The target is a glycosyltransferase from Hafnia, possibly a single domain of it: MKIIIINVRDIREENMEKHHSHLTITAAVIVKNEERCIARCIDSLSPVFDEIIVIDTGSQDATLAILGEPQYCQAVTLFQMTWDDDFSKPRNLAIDKAQGHYIFFIDAESIYQ

The starting design is a 92-residue minibinder: QKNKRPYEIIEAEKVEKEFPPKLEQLGENVFVYKVGNYVFKIYIFSTKEEALEALENYKKQLEKFLNSEEFKEFAKYLIEAIEAVEKILKSQ

In silico complex, binder last:
């Protein structure tokens, strides 16, 4: 199991009057063909994260169908992109779209049930 | 678009080997904390004061992880790692 956590700040926010002492936390899950794991993954993340971003990089299995079910569609923000051997692109998209300043990159397979 | 940059990066890995608690500093801004089945590597790219504030906010957010069966062990050990790093930063 590997989790990468990034605390990022928008440079424009550094120049603003502070301070909401509260910062939201975002889970970012980059997936391709994770139909076995994705539902369980989201179920474990929902109680603890303020926001869940899923980036699908070209699933051809039931992954997208599962994410489209009402309970998951309401729980996550889904982005889709084409995988082109540059793993930094989906990561940078998650950083750009996340509302939280603390971003947890979590592999769907890393969540055991 | 926003111009975001990282201030702290934490890499956490669950491994098969079990460790007694130990903190090591690698260079000026990298800390490695090993405890239980976890290895945490903490990178600090901000000032000491900014890092201490961020680490405290981190611990606040991790409190609700302690109620999750999936994340409670991870959160317990990550809080320990954060506190070990804070102690070093405050001593400098």
């Amino acid at each position: 199991m590997k989790i990468i956590i990034i605390n990022v700040r928008d440079i424009r926010e550094e120049n603003m009057e502070k301070h909401h002492s509260h910062l939201t936390i975002t889970a970012a899950v980059i997936v391709k063909n994770e139909e076995r794991c994705i539902a369980r993954c989201i179920d474990s993340l929902s109680p603890v994260f303020d926001e869940i971003i899923v980036i699908d990089t070209g699933s051809q299995d039931a992954t997208l169908a599962i994410l489209g079910e009402p309970q998951y569609c309401q729980a996550v923000t889904l982005f889709q992109m084409t995988w082109d051997d540059d793993f930094s692109k989906p990561r940078n998209l998650a950083i750009d779209k996340a509302q939280g300043h603390y971003i947890f990159f979590i592999d769907a397979e890393s969540i055991y049930q | 678009q926003k111009n975001k940059r990282p201030y702290e990066i934490i890499e956490a890995e669950k491994v098969e080997k079990e460790f007694p608690p130990k903190l090591e500093q690698l260079g000026e801004n990298v800390f490695v904390y090993k405890v239980g089945n976890y290895v945490f590597k903490i990178y600090i790219f901000s000032t000491k004061e900014e890092a201490l504030e961020a680490l405290e906010n981190y611990k606040k957010q991790l409190e609700k992880f302690l109620n999750s069966e999936e994340f409670k062990e991870f959160a317990k050990y990550l809080i320990e790692a954060i506190e070990a790093v804070e102690k070093i930063l405050k001593s400098q």

Every structure and every effect on binding described here is a computational prediction, not a measurement.

## Step 1: A12H and A54V

Binder Ala12, in the first strand, forms a backbone hydrogen bond with target Ile3, and the backbone of binder Ala54, in the first helix, bonds to target Tyr102. Together, A12H and A54V are predicted to render the binder far less potent than the starting design, which is kept.

The variant cannot be placed on the target with confidence. Larger side chains may crowd these close backbone contacts, but either change could be responsible.

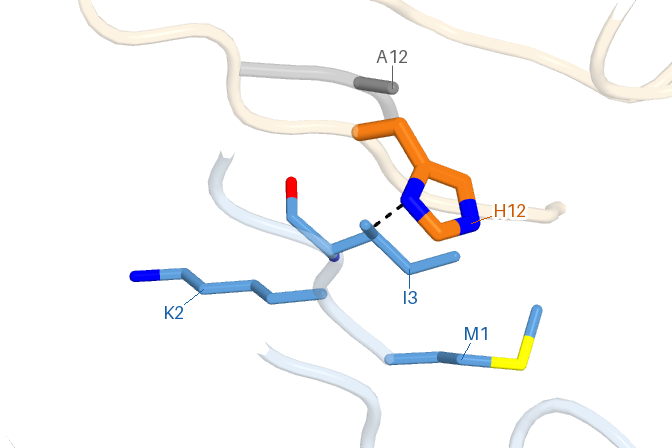
A12H beside target Met1, Lys2 and Ile3, with the old side chain in gray, the new one in orange and the target's residues in blue. In every panel, a dashed line is a polar contact in that particular model; a bond that most other predictions lack is treated as absent in the text.

## Step 2: Q61D and F71L

Binder Gln61, in the first helix, bonds to the backbone of target Leu23 and rests against Ile25. Binder Phe71, in a loop, covers target Ser44, Leu45, Val48 and Ile111. For Q61D with F71L, the model expects binding to fall, and neither is retained.

Asp61 still meets target Ile25 but loses the hydrogen bond, while Leu71 only grazes its patch. A charge beside a nonpolar residue and a smaller hydrophobic side chain are both plausible costs.

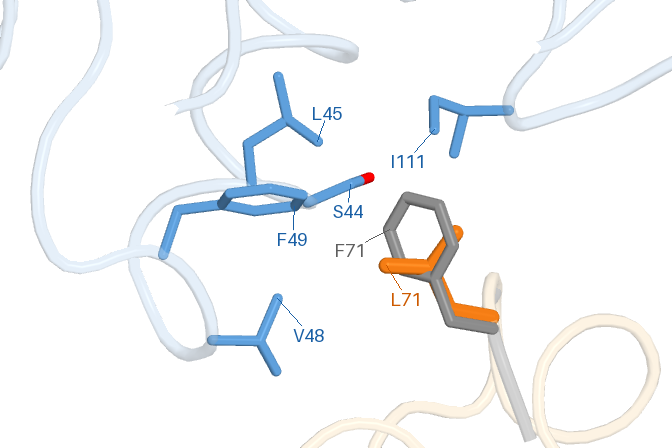
F71L with target Ser44, Leu45, Val48, Phe49 and Ile111.

## Step 3: E13F

Binder Glu13, in the first strand, makes only marginal contact with target Met1. Versus the starting design, the E13F variant is predicted to be the weaker binder and is set aside.

Phe13 lies against target Lys2, so the added contact brings no gain. An acidic side chain may suit the neighborhood of this lysine better than an aromatic ring does.

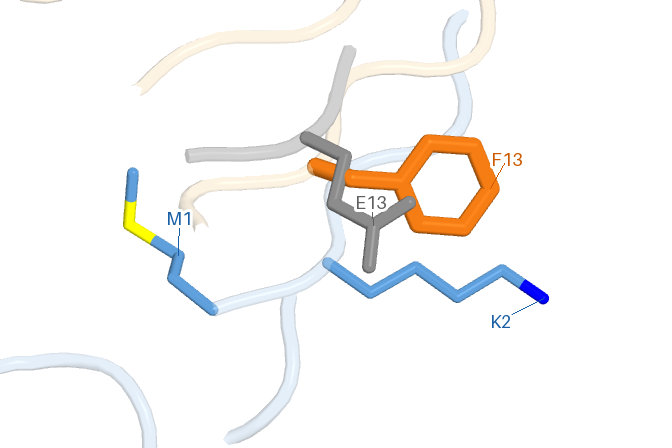
E13F with target Met1 and Lys2.

## Step 4: F74Y and L78Y

In the binder's second helix, Phe74 contacts target Ile3 and Leu78 just reaches target Ile5. The model indicates that F74Y with L78Y greatly weakens the interface, so the starting design stands.

Tyr74 touches target Met1 and Ile3, and Tyr78 touches target Ile3 and Ile5 while bonding to the Ile3 backbone. Elsewhere, binder Lys4 and Phe71 lose their packing against target Ile95 and Val48, respectively. The extra bulk and hydroxyl groups may fit poorly on this nonpolar surface and shift the binder.

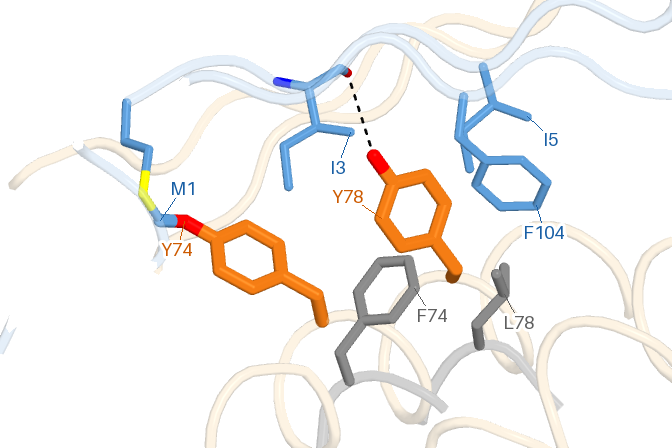
F74Y and L78Y with target Met1, Ile3, Ile5 and Phe104.

## Step 5: Y7N and I9V

In the first strand, binder Tyr7 pairs with the backbone of target Asn7, lies against Arg9 and bonds to Glu14. Binder Ile9 brushes target Ile4, Ile5 and Ile6. Relative to the starting design, Y7N with I9V strengthens the predicted association, and both are carried forward in the best design so far.

Binder Asn7 has no stable target contact, and Val9 only skims target Ile4 and Ile5. Binder Phe71 gains target Ile3, while binder Lys4 loses its bond to target Ala98. These contacts do not readily explain the gain.

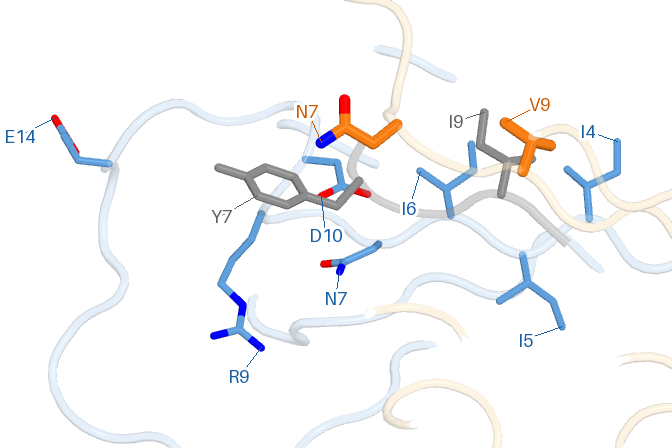
Y7N and I9V with target Ile4, Ile5, Ile6, Asn7, Arg9 and Glu14.

## Step 6: I10M and F74Y

Binder Ile10, in the first strand, meets target Ile5 through both backbone pairing and packing, and binder Phe74 now contacts target Met1 and Ile3. I10M with F74Y is predicted to render the binder far less potent than the best design so far, and the pair is dropped.

No reliable bound arrangement emerges. Both variants containing F74Y fare badly, which suggests that a hydroxyl is unwelcome there, although neither isolates it.

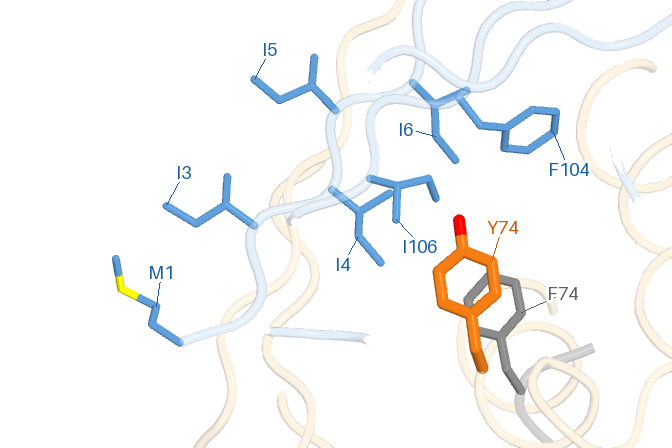
F74Y with target residues including Met1, Ile3, Phe104 and Ile106.

## Step 7: S68I

Binder Ser68, in the loop between the helices, lightly touches target Val48. For S68I, the model expects binding to fall sharply, so serine stays.

Ile68 packs against target Val48, an apparently good hydrophobic match that does not account for the loss. The loop may need a small or polar residue to hold its shape.

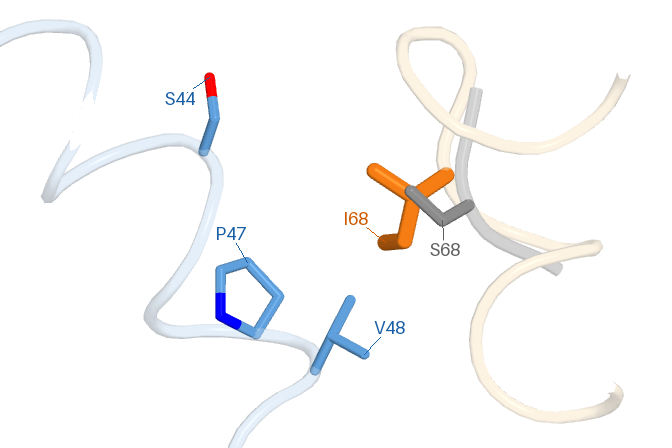
S68I with target Ser44, Pro47 and Val48.

## Step 8: N7Y and Y58W

Binder Asn7 has no lasting contact. Binder Tyr58, in the first helix, touches target Ile5, Asn7 and Tyr102 and bonds to that asparagine's backbone. Versus the best design so far, the variant with N7Y and Y58W is the weaker predicted binder and is not kept.

Tyr7 recovers its contacts with target Asn7 and Arg9, while Trp58 keeps the same neighbors but loses the hydrogen bond. The cost could come from partly undoing step 5, from the larger ring, or from both.

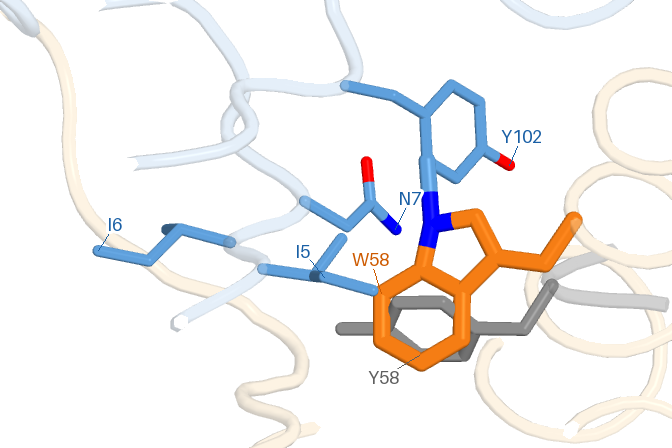
Y58W with target Ile5, Ile6, Asn7 and Tyr102.

## Step 9: R5E and A12K

In the first strand, binder Arg5 currently holds no consistent contact, and binder Ala12 pairs with target Ile3. According to the model, R5E with A12K severely weakens the interface, and both are discarded.

The variant has no dependable placement on the target. As in step 1, a large residue at position 12 may disturb strand pairing, though the charge reversal at position 5 could also matter.

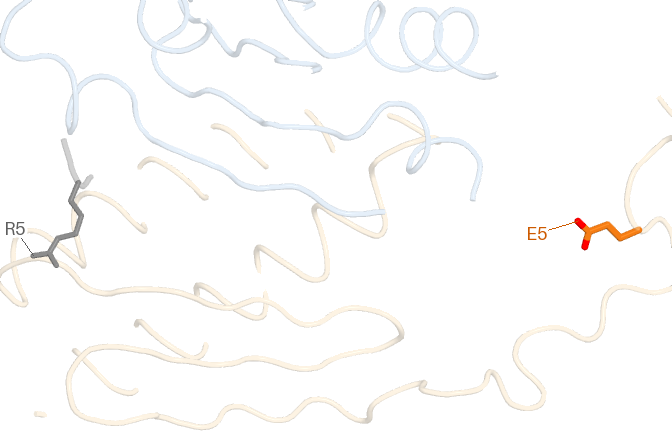
R5E, with the variant laid onto the earlier design's pose and no target residue near enough to draw.

## Step 10: Y38W

Binder Tyr38, in the fourth strand, grazes target Met1. Relative to the best design so far, Y38W leaves the predicted association about the same and is not adopted.

Trp38 sits more fully against target Met1, while binder Phe74 trades Met1 for target Phe104 and binder Glu11 leaves target Ile4. Contact seems to be redistributed without net benefit.

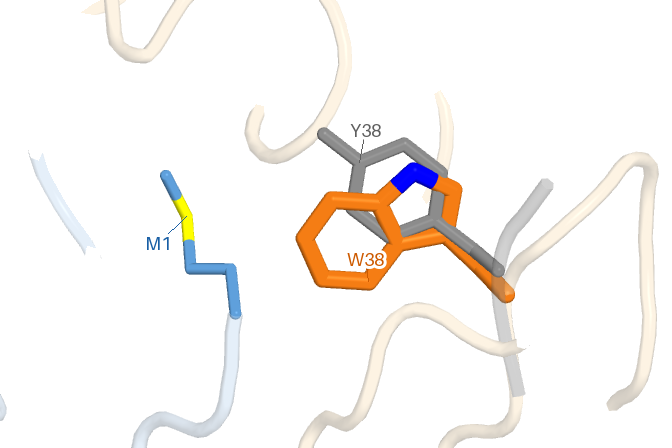
Y38W with target Met1.

## Step 11: K4R and S68I

Binder Lys4, in the first strand, has no stable contact at this stage, and binder Ser68 just reaches target Val48. K4R with S68I is expected to render the binder much less potent, so neither is kept.

Arg4 touches target Val8 and bonds to the backbones of target Ala98 and Gly100, and Ile68 again meets target Val48. Because S68I alone causes a large predicted loss, it is the likelier cause, and the arginine's contacts do not rescue it.

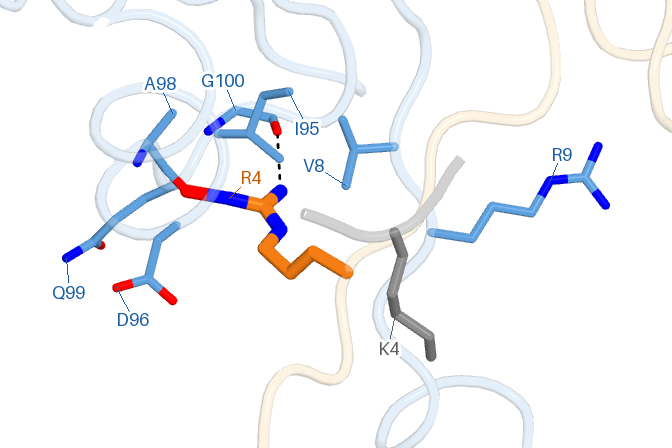
K4R with target Val8, Ile95, Ala98 and Gly100, the old binder laid onto the new pose.

## Step 12: A12L and F65Y

Binder Ala12 pairs with target Ile3, and binder Phe65, in the first helix, sits among target Ile25, Val48, Phe49 and Phe104. For A12L with F65Y, the model expects binding to fall steeply, and the pair is rejected.

The complex is too uncertain to assign contacts. A hydroxyl among such nonpolar neighbors could be costly, but enlarging position 12 is an equally available explanation.

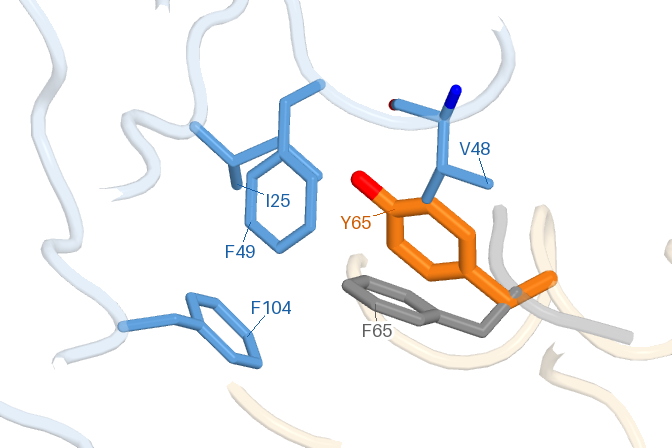
F65Y with target Ile25, Val48, Phe49 and Phe104, the variant laid onto the earlier design's pose.

## Step 13: K4A and A12E

Binder Lys4 lacks a steady partner, while binder Ala12 holds its backbone bond to target Ile3. Versus the best design so far, the variant with K4A and A12E is predicted to be a far weaker binder and is dropped.

Again no confident complex forms. Histidine, lysine, leucine and glutamate at position 12 all share this result, which points to size more than charge, although each comes with a second change.

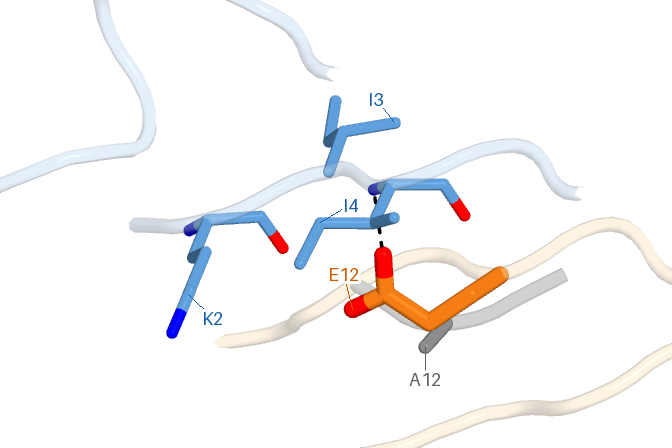
A12E with target Lys2, Ile3 and Ile4.

## Step 14: E11V and Y58F

Binder Glu11, in the first strand, lies against target Ile4. Binder Tyr58 touches target Ile5, Asn7 and Tyr102, with a hydrogen bond to the Asn7 backbone. The model finds that E11V with Y58F leaves the interface about as strong, and the best design so far is unchanged.

Val11 keeps target Ile4, while Phe58 gives up target Asn7 and gains Phe104. The hydroxyl of Tyr58 therefore appears dispensable, unless the valine compensates for its loss.

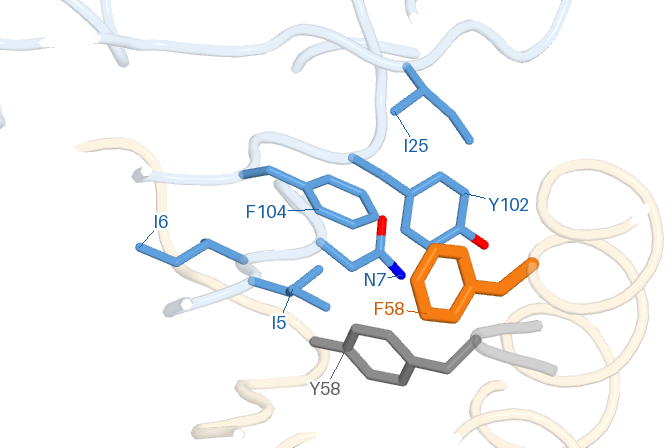
Y58F with target Ile5, Asn7, Ile25, Tyr102 and Phe104.

## Step 15: K4E and P6E

In the first strand, binder Lys4 has no persistent contact and binder Pro6 rests on target Ile6. Relative to the best design so far, K4E with P6E weakens the computed association, so neither is retained.

Neither glutamate finds a stable partner. Trading a nonpolar contact with target Ile6 for a charged side chain is a plausible cause, but K4E may contribute.

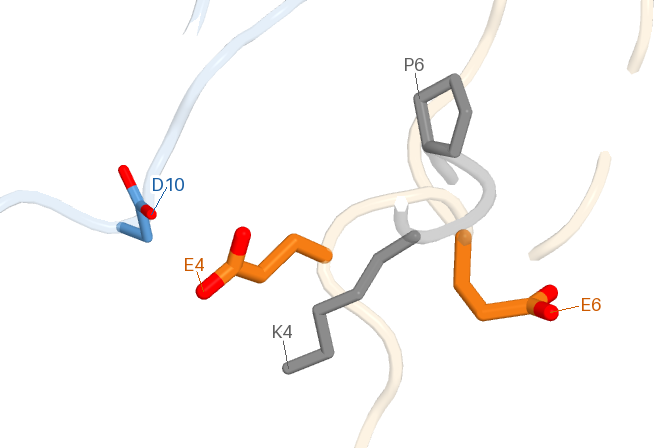
K4E and P6E with target Asp10, the old binder laid onto the new pose.

## Step 16: E8A

Binder Glu8, in the first strand, only brushes target Ile5. E8A is predicted to render the binder far less potent, and glutamate stays.

Ala8 makes faint contact with target Asn7, binder Phe71 loses target Ile3, and binder Asn57 gains a bond to target Tyr102. These shifts do not explain so large a loss. Alanine may support the local strand structure less well than a longer polar residue.

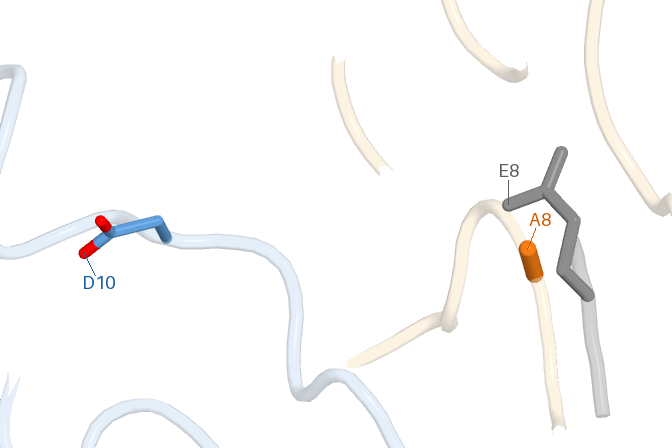
E8A with target Asp10.

## Step 17: Y58L and Q61L

In the first helix, binder Tyr58 contacts target Ile5, Asn7 and Tyr102, and binder Gln61 now contacts target Ile25 and Tyr102. For Y58L with Q61L, the model expects binding to rise, and both join the best design so far.

Leu58 packs against target Tyr102 and Phe104, and Leu61 against target Leu23, Ile25 and Tyr102. Binder Ala54 and Lys64 also gain hydrogen bonds, to target Tyr102 and the Val48 backbone respectively. Two leucines probably match this largely hydrophobic face better and let the helix settle against it, though neither can be credited alone.

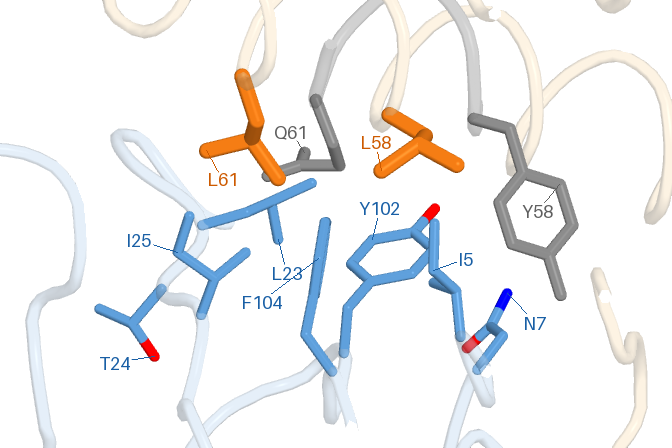
Y58L and Q61L with target Ile5, Asn7, Leu23, Ile25, Tyr102 and Phe104.

## Step 18: P6I

Binder Pro6 lies against target Ile6. Versus the best design so far, the P6I variant is predicted to be the stronger binder and is carried forward.

The new isoleucine keeps that contact, and binder Asn3 gains a backbone hydrogen bond with target Ile11. Proline lacks an amide hydrogen and distorts strands, whereas isoleucine favors them, so the change probably extends the pairing while preserving a nonpolar contact.

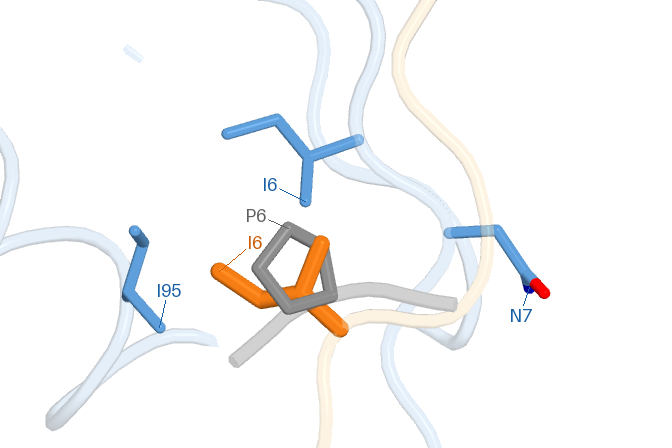
P6I with target Ile6, Asn7 and Ile95.

## Step 19: E8Q

Binder Glu8 now pairs with the backbone of target Asn7. The model indicates that E8Q leaves the strength of the interface essentially unchanged, and it is not adopted.

Gln8 makes the same backbone bond. Taken with E8A, which is tested on an earlier design, this suggests that side-chain length or polarity matters more here than negative charge.

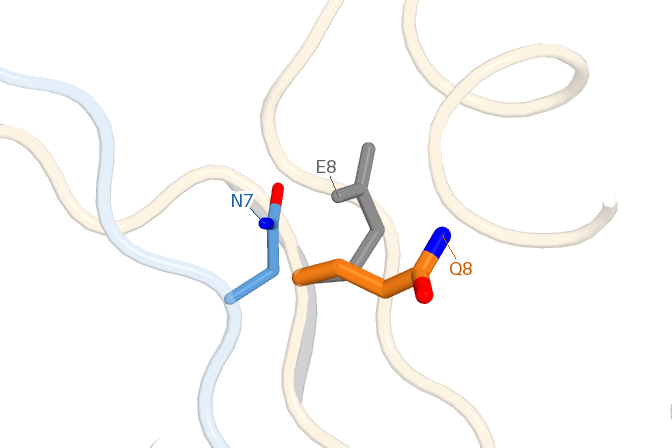
E8Q with target Asn7.

## The final design and what the predictions favor

The best design overall comes from step 18 and carries P6I, Y7N, I9V, Y58L and Q61L. It is predicted to bind far better than the starting design, with a confidently modelled interface.

Its sequence is: QKNKRINEVIEAEKVEKEFPPKLEQLGENVFVYKVGNYVFKIYIFSTKEEALEALENLKKLLEKFLNSEEFKEFAKYLIEAIEAVEKILKSQ

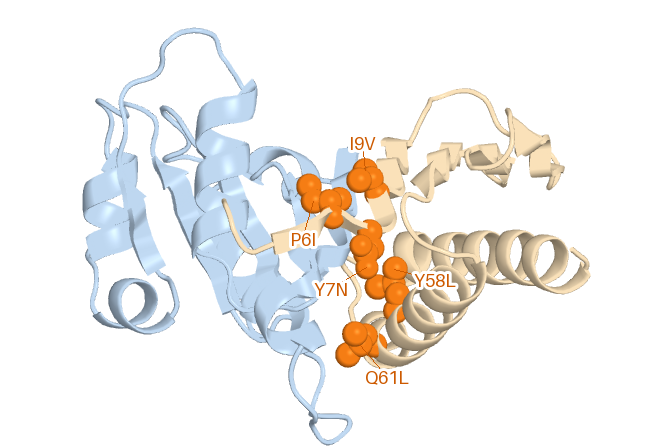
The final complex, with the target in pale blue, the binder in pale orange and side chains that differ from the start as orange spheres.

The predictions favor a binder whose first strand pairs along the target's N-terminal segment. Binder residues 3, 5, 7, 8, 10, 12 and 14 form backbone hydrogen bonds running from target Ile11 to Met1. Along this strand, the preference is for a nonpolar, strand-forming residue at 6, glutamate or glutamine at 8 and, apparently, a small residue at 12. Asparagine at 7 and valine at 9 are favored as a pair.

The other half of the modelled interface is mainly hydrophobic. Binder Leu58 and Leu61 cover target Leu23, Ile25, Tyr102 and Phe104, and binder Phe65, Phe71 and Phe74 extend the cover over target Ile3, Leu45, Val48, Phe49 and Ile111. Salt bridges join binder Arg5 to target Glu14 and binder Lys64 to target Asp50.

Single changes argue against alanine at binder position 8, phenylalanine at 13 and isoleucine at 68. Paired changes argue, less firmly, against larger residues at 12, acidic residues at 6 or 61, tryptophan at 58, leucine at 71 and tyrosine at 65, 74 or 78. Added contact alone is a poor guide: the predictions favor a regular paired strand and nonpolar side chains that fit the target's hydrophobic face.